# Designing a minibinder against FliK

The target is the flagellar hook-length control protein FliK from Flavobacteriales, possibly a single domain of it.

Target sequence: MPVVPSVGFQIRTLPVGYKRVNFNNRSYYAHNGIYFVKVNNYYEVITPEIGTVVYELPEDVEKVTIDGARYYEFNNVLYEKIQVDGTRAYEVIGFVEN

Starting binder sequence: EFKKVEANVWAQNEYEDKVIYYFVFKDEDGKNANVEVEIDKDGKILYVAYSDSSLGTPKFEVKVKPEPIKEGDTVTIDVKYLN

Predicted complex (target, then binder):
């Protein structure tokens, strides 16, 4: 199990290399498989919504095969590889229990 | 009374004139807690903030060692729980 911030952690400054994510009229942030929302003067770790699209996954992501199809798992989040305008991306499709 | 905790560096931000470290440790309830430490180029601690995964204001104080922090140092975090 990776040593990562849990949902509810709050930090003042996002880690360098974060990416902005827009989904359902919300802006939140993604960094190395961890997701944040801005709350007042800090950023709080959240669970991403199904349908969220990111362009990178952590290097230690786990490959999962379900009914012959390949998916990716990190920090209990399940992803499917997709194409967005010819660019490889990953979409949150669900969650797995530990 | 301050007690040493086992803390792990989860991330760091390096800037021209400072570095920010993000530590994660287990609190007394076994939940992840976070300490953000900002140091200048000489290793002097400029800012320390902490929170846990619980809602509301954290119920602890932290001390970060050593000061100054030099490249290659092992950083320790001592926690005093408040009630």
């Amino acid at each position: 199990m990776p040593v990562v911030p849990s949902v509810g952690f709050q930090i003042r400054t996002l880690p360098v290399g974060y990416k902005r994510v827009n989904f359902n009229n919300r802006s939140y942030y993604a960094h190395n498989g961890i997701y944040f929302v801005k709350v007042n003067n800090y950023y709080e770790v959240i669970t991403p919504e199904i349908g969220t699209v990111v362009y990178e996954l952590p290097e230690d992501v786990e490959k999962v095969t379900i009914d012959g199809a390949r998916y990716y798992e990190f920090n209990n989040v399940l992803y499917e590889k997709i194409q967005v305008d010819g660019t490889r991306a990953y979409e949150v499709i669900g969650f797995v229990e530990n | 009374e301050f007690k040493k905790v086992e803390a792990n560096v989860w991330a760091q931000n390096e800037y021209e004139d400072k570095v920010i470290y993000y530590f994660v440790f287990k609190d007394e309830d076994g939940k992840n807690a976070n300490v953000e430490v900002e140091i200048d180029k000489d290793g002097k601690i400029l800012y320390v903030a902490y929170s846990d995964s619980s809602l509301g204001t954290p119920k602890f104080e932290v001390k970060v060692k050593p000061e100054p922090i030099k490249e290659g140092d092992t950083v320790t975090i001592d926690v005093k729980y408040l009630n």

Every structure and binding outcome here was predicted by computer, and none was measured.

## 1. N13F

N13F put an aromatic ring in place of a small amide on binder strand 1. The starting design could not be placed reliably on the target, so N13 had no known partners. Computed binding went down. The variant had no dependable pose either, leaving the loss unexplained.

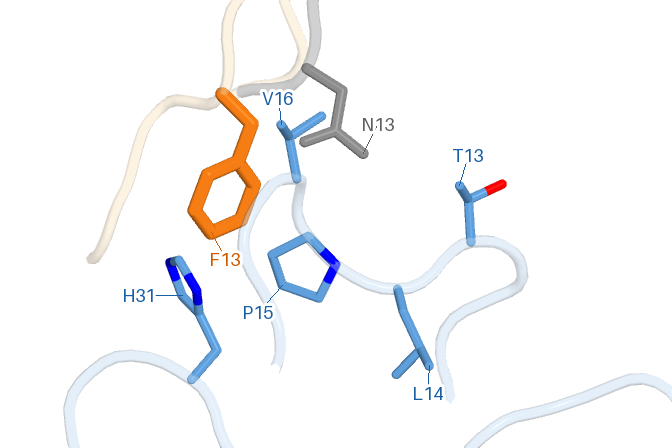
Binder N13F near target T13 to V16 and H31, with the old side chain gray, the new one orange and target residues blue. Each close-up shows one of several predicted models, with close polar atoms joined by dashes; the text goes by what most predictions agree on, which may be fewer bonds.

## 2. I20R + Y47F

I20R added a positive charge to binder strand 2, and Y47F removed a hydroxyl from strand 4. Neither old residue had assignable contacts. The pair was predicted to be deleterious. Placement remained uncertain, and the starting design stayed the parent sequence.

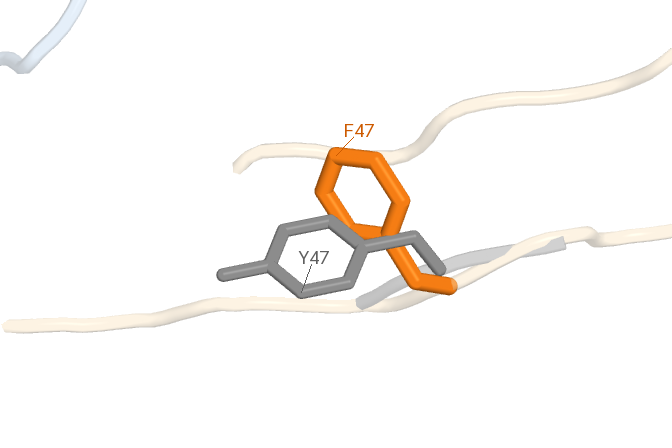
Y47F, with the old binder overlaid on the new pose and no target residue close enough to draw.

## 3. N34A

N34A shortened a polar side chain on binder strand 3, whose partners were likewise unknown. The result was a large predicted gain, and the variant became the parent sequence. A defined complex emerged, with A34 resting against target P5. A methyl group probably suited the nonpolar proline ring better than a bulkier amide, which is costly to bury without hydrogen-bond partners.

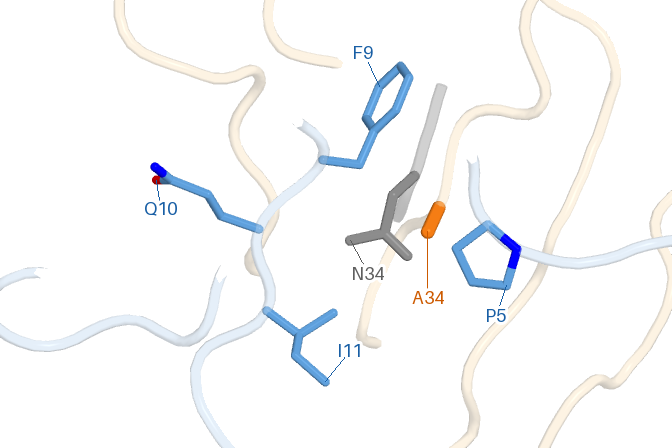
N34A beside target P5, F9, Q10 and I11.

## 4. S53A

S53A removed the hydroxyl from a binder loop serine that grazed target G8, Q10 and E44. The substitution was predicted to be neutral and was not kept. A53 made no lasting contact, suggesting that the serine's glancing touches had contributed little.

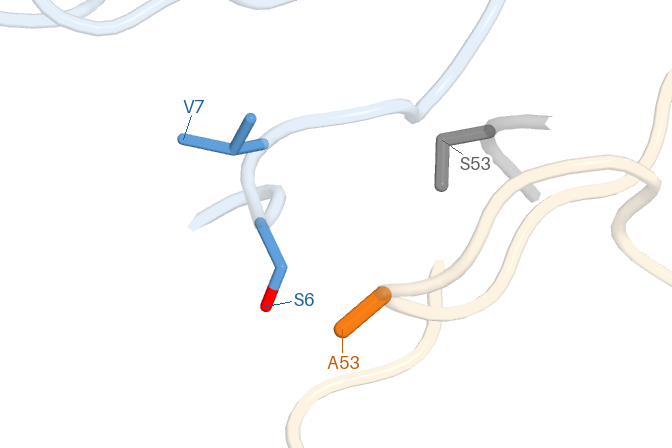
S53A near target S6 and V7, with the old binder overlaid on the new pose.

## 5. I45V

I45V trimmed a binder loop residue that had no stable contact with the target. Computed binding was about the same, and I45 stayed.

V45 also kept clear of the target, but contacts shifted elsewhere. Binder A34 reached target F9, E38 formed a salt bridge with target R12, and E71 hydrogen-bonded to target N32. Meanwhile binder Y22, K31 and N32 lost packing on target T13, F9 and P5, respectively. These changes may have offset one another.

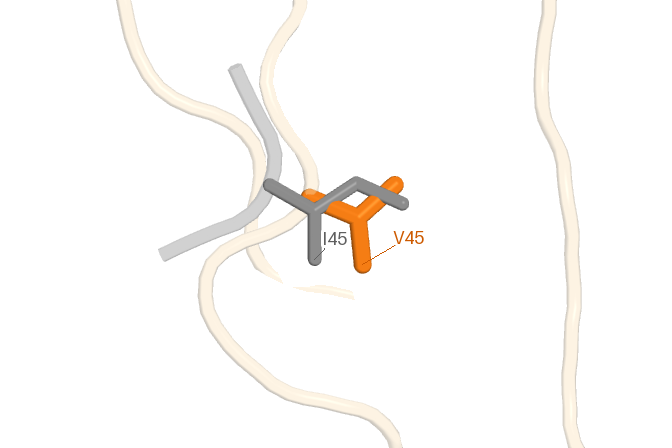
I45V, with no target residue close enough to draw.

## 6. Q12A + V35L

Q12A shortened a side chain on binder strand 1, and V35L enlarged one on strand 3. Neither old residue consistently touched the target. Predicted binding was stronger, and both were carried forward.

A12 remained out of contact, and L35 only brushed target F9. Elsewhere, binder W10 gained packing on target N32, A34 reached target F9, and E71 hydrogen-bonded to target N32. Binder N8 lost target V3, and Y22 lost target T13 and P15. The benefit may have been indirect, through how the binder's strands settled, and neither substitution could be credited alone.

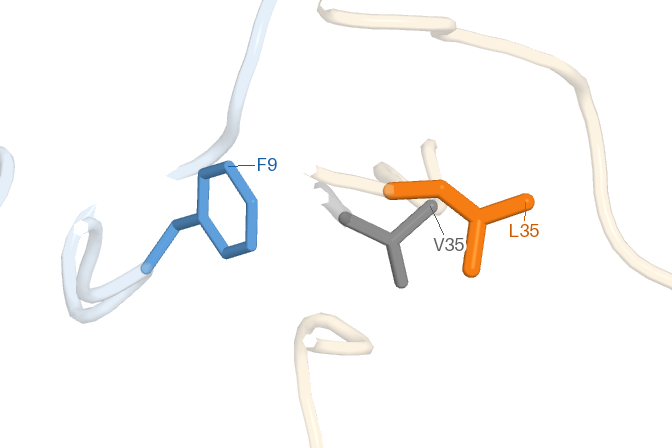
V35L next to target F9.

## 7. N13D + Y50W

N13D replaced an amide that hydrogen-bonded to the backbone of target L14 and V16 and packed against P15 and V16. Y50W enlarged a ring on binder strand 4 that skimmed target F9. Together they were predicted to diminish binding.

D13 kept the packing and the V16 bond but lost the bond to L14. W50 had no regular partner, although binder Y22 regained target P15. Asparagine can both donate and accept hydrogen bonds, whereas charged aspartate only accepts. That could explain the loss, though W50 may have shared in it.

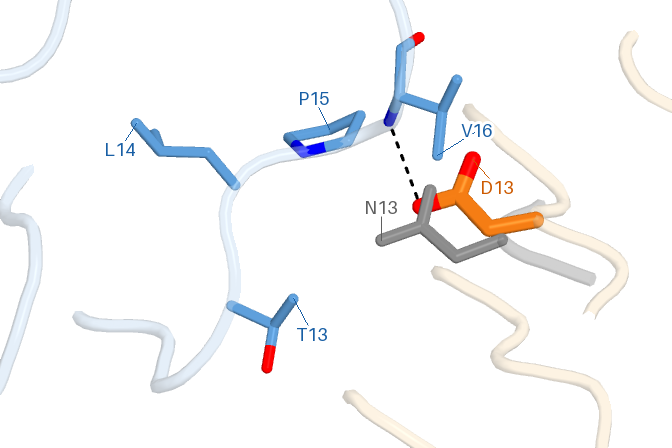
N13D alongside target T13, L14, P15 and V16.

## 8. N13I + E36F

N13I made that same amide position hydrophobic. E36F replaced a glutamate on binder strand 3 that lay against target I11 and hydrogen-bonded to the backbone of R12 and T13. Computed binding went down sharply, and the complex could no longer be placed reliably. Neither new side chain can form those hydrogen bonds, so the pair probably left the target loop's backbone without its polar partners.

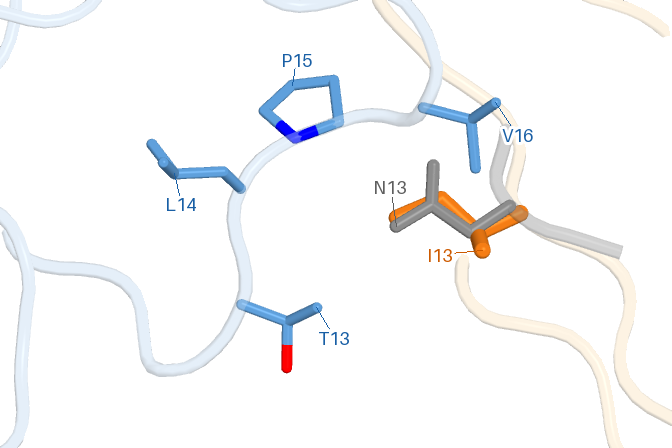
N13I with target T13, L14, P15 and V16.

## 9. L55A + G56S

L55A + G56S altered neighboring binder loop residues, neither in sustained contact with the target. Predicted binding was essentially unchanged, and the parent sequence stood. The new residues also stayed off the target, consistent with a loop lying outside the interface.

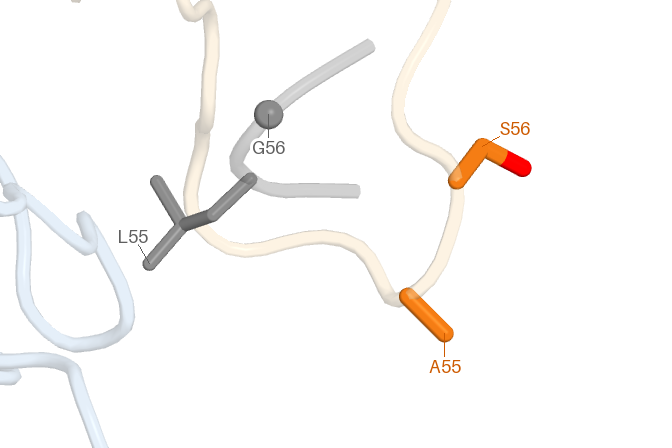
L55A + G56S, with the old binder overlaid on the new pose and no target residue close enough to draw.

## 10. E36D

E36D kept the charge but removed one methylene from the binder side chain that met target I11 and the R12 and T13 backbone. This brought a large predicted loss.

D36 still hydrogen-bonded to R12 but lost the T13 bond and the I11 packing. Binder I20 also came away from target T13. Charge alone was evidently insufficient: glutamate's length probably let its carbon chain cover I11 while its carboxylate reached along the loop.

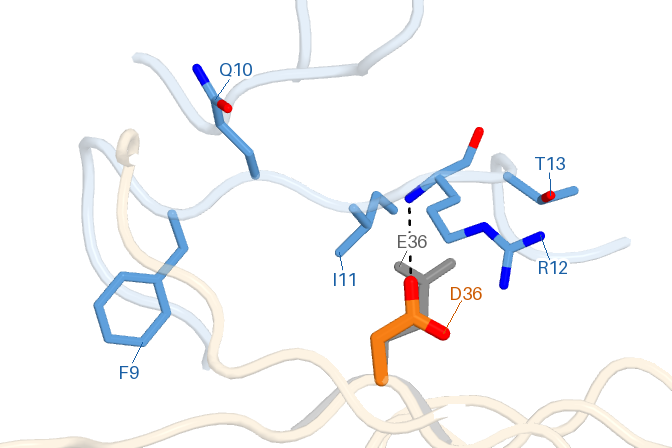
E36D beside target F9 through T13.

## 11. I20H + K26E

Both substitutions lay on binder strand 2. I20H replaced a branched hydrocarbon resting on target T13, and K26E reversed a charge at the fringe of target V3. Predicted binding was weaker.

H20 only grazed T13, while E26 remained marginal at V3. Binder Y47 lost its packing on target R12. Binder Y22 gained packing on target T13 and P15 and a hydrogen bond to the L14 backbone, without rescuing the variant. A polar ring may have fitted the threonine less well than isoleucine did, but the charge reversal was not tested separately.

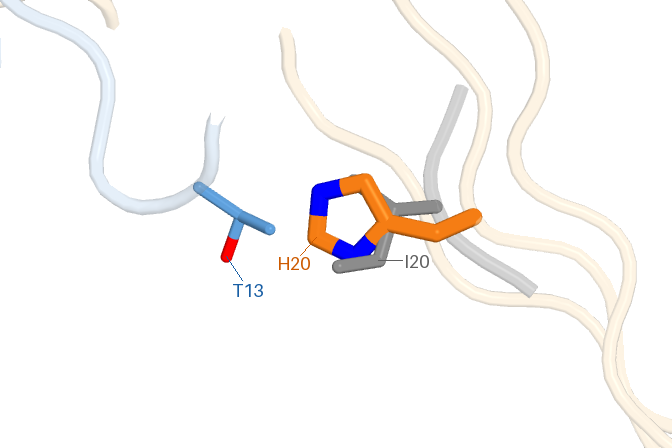
I20H next to target T13.

## 12. A11G + Y15K

A11G removed a methyl on binder strand 1 that sat against target P15. Y15K replaced a loop tyrosine that lightly touched target T13 and V16. The pair was predicted to boost binding and entered the parent sequence.

G11 only skimmed target P15 and H31, and K15 skimmed T13. The main chain, however, became engaged: binder W10's backbone hydrogen-bonded to target N32, and A12 formed a backbone-to-backbone bond with target V16. Binder Y22 took up packing on P15 as W10 and N13 gave it up, and N13 lost its bond to V16. Glycine may have let the strand approach more closely, although K15's share could not be separated.

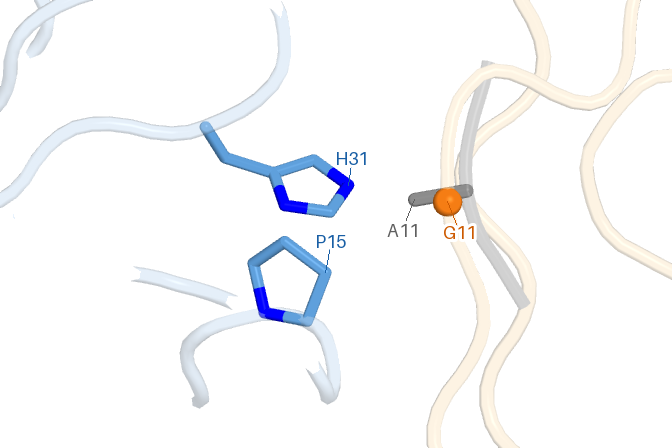
A11G near target P15 and H31.

## 13. E71L

E71L replaced a binder loop glutamate that hydrogen-bonded to target H31 and N32. On its own, it was predicted to be deleterious. L71 found no stable partner. The histidine and asparagine apparently needed a hydrogen-bond acceptor here, which a hydrocarbon of similar size could not supply.

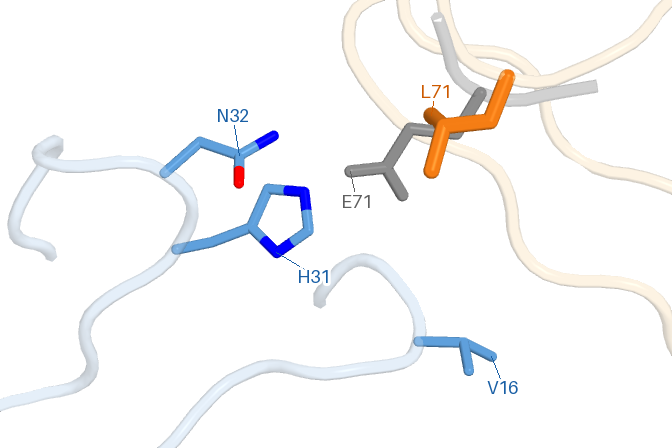
E71L with target V16, H31 and N32.

## 14. W10Q + E71F

W10Q replaced the tryptophan on binder strand 1 that nestled among target P5, H31, N32, I34 and F36, with its backbone bonded to N32. E71F replaced the polar partner of target H31 and N32. Predicted binding was far weaker, and no trustworthy pose remained.

Glutamine lacks the indole's broad nonpolar face, and phenylalanine lacks glutamate's acceptors, so the pair probably undermined the same patch in different ways. The cost of W10Q alone remained unknown.

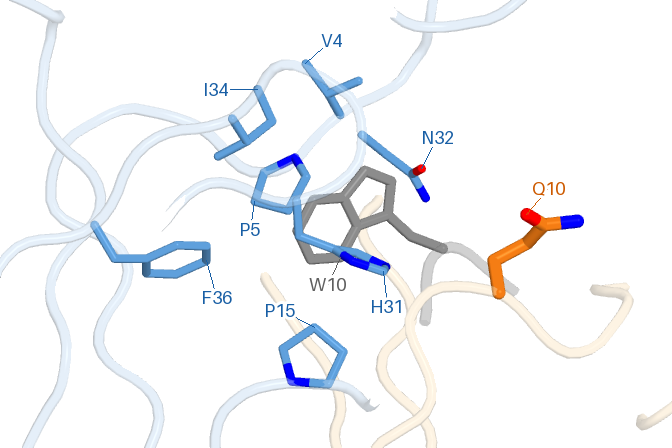
W10Q among target V4, P5, P15, H31, N32, I34 and F36, with the variant overlaid on the earlier design's pose.

## 15. N13A + Y22W

N13A removed the amide that bonded to target L14's backbone and leaned on V16. Y22W enlarged a ring on binder strand 2 that covered target I11 and P15 and hydrogen-bonded to the T13 backbone. Computed binding went down.

A13 only brushed target T13, L14 and V16. W22 spread over target F9, I11, T13, L14 and P15, and binder W10 regained P15, while binder I20 lost T13. Neither new side chain hydrogen-bonded to the loop, and wider packing seemingly could not make up for that.

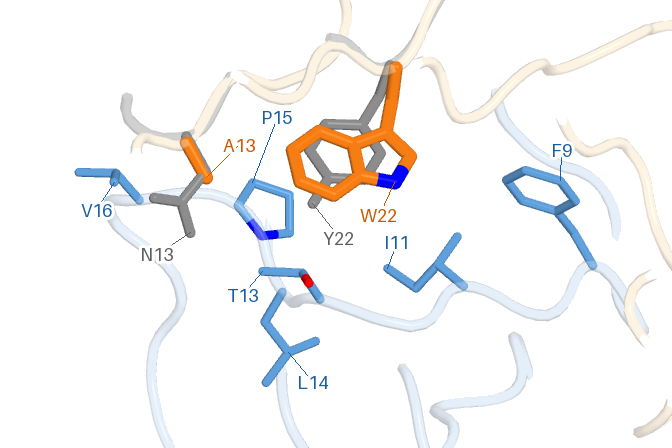
N13A + Y22W against target F9, I11 and T13 to V16.

## 16. Y22M + E71A

Y22M exchanged the same tyrosine for a flexible, nonpolar chain. E71A cut back the glutamate bonded to target H31 and N32. The predicted loss was large.

M22 packed against target P5, F9 and I11 but gave up P15 and the T13 bond, while A71 made no lasting contact. Binder W10 lost its backbone bond to target N32, and V24 lost target V4. New packing of binder W10 on target P15 and binder N13 on target T13 did not compensate. Removing polar anchors from separate patches probably loosened the whole interface.

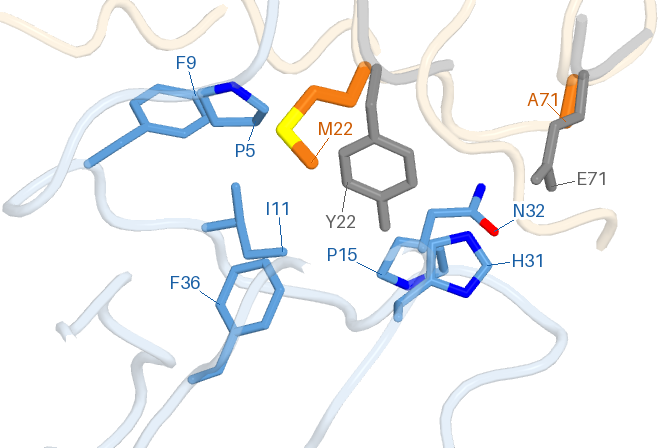
Y22M + E71A with target P5, F9, I11, P15, H31, N32 and F36.

## 17. F60M

F60M replaced an aromatic residue on binder strand 5 that had no persistent target contact. It was predicted to be beneficial and joined the parent sequence. M60 did not engage the target either, so the contacts offered no explanation. An effect on the binder's own packing was one possibility.

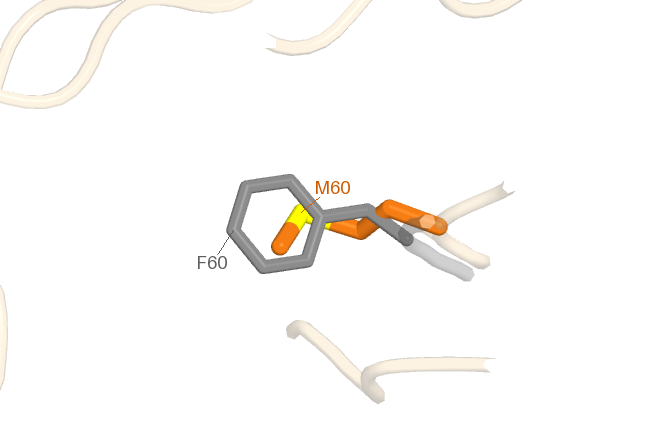
F60M, with no target residue close enough to draw.

## 18. S53A

S53A was tried on the updated parent sequence, where the loop serine no longer had a regular target partner. Computed binding held about level, and S53 stayed. A53 remained out of contact, and a new hydrogen bond from binder N32 to target P2's backbone brought no evident benefit.

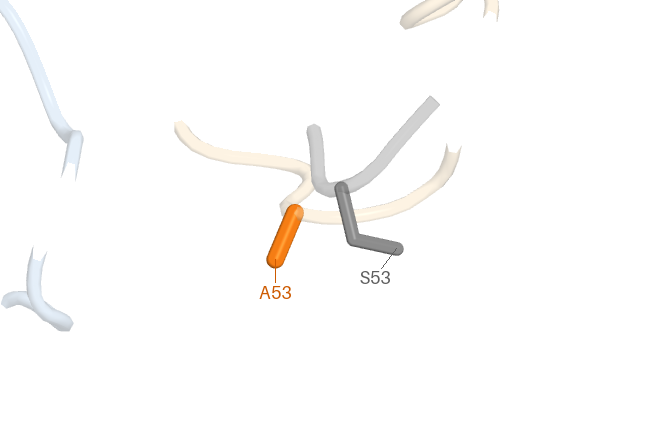
S53A, with no target residue close enough to draw.

## 19. K3E

K3E reversed a charge on binder strand 1, at a position without stable target contact. The effect was predicted to be neutral, and K3 was retained. E3 also stayed clear of the target, which probably explained the tolerance.

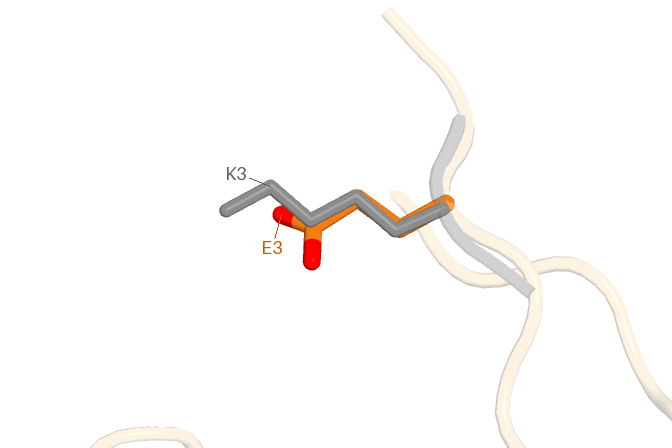
K3E, with no target residue close enough to draw.

## What the predictions favor

The best design came from variant 17 and carried A11G + A12 backbone pairing within its full set of substitutions, A11G + Q12A + Y15K + N34A + V35L + F60M. Its modelled interface was confident, and its predicted binding was far stronger than at the start.

Final binder sequence: EFKKVEANVWGANEKEDKVIYYFVFKDEDGKNAALEVEIDKDGKILYVAYSDSSLGTPKMEVKVKPEPIKEGDTVTIDVKYLN

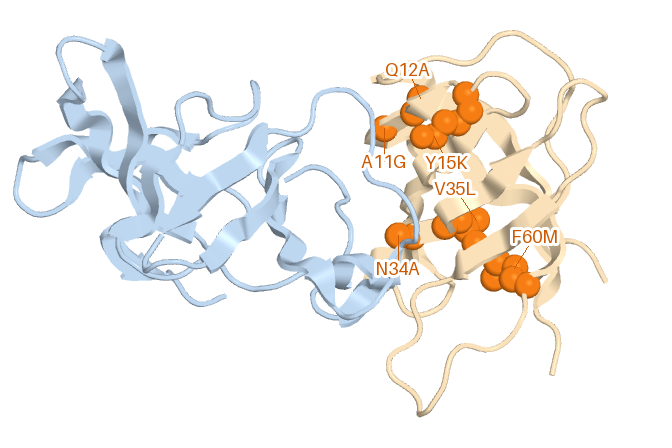
The final complex, with the target pale blue, the binder pale orange and side chains that differ from the start as orange spheres.

The predictions favored a small nonpolar residue at binder position 34, against target P5 and F9, and a large aromatic, W10, among target P5, H31, N32, I34 and F36. Binder V24 added packing on target V3 to P5.

Along target R12 to V16, they favored well-placed backbone hydrogen bonds: a full-length glutamate at binder 36, tyrosine at 22, asparagine at 13 and the main chain of A12, perhaps helped by glycine at 11. Binder I20 covered target T13, E38 and Y47 met target R12, and E71 supplied an acceptor for target H31 and N32. Only positions 34, 36 and 71 among these were changed alone in a defined complex or in forming one, so the other preferences were less certain.

The predictions argued against shortening E36, restoring an amide at binder 34, or trading hydrogen-bonding side chains for hydrophobic ones, even where packing became broader.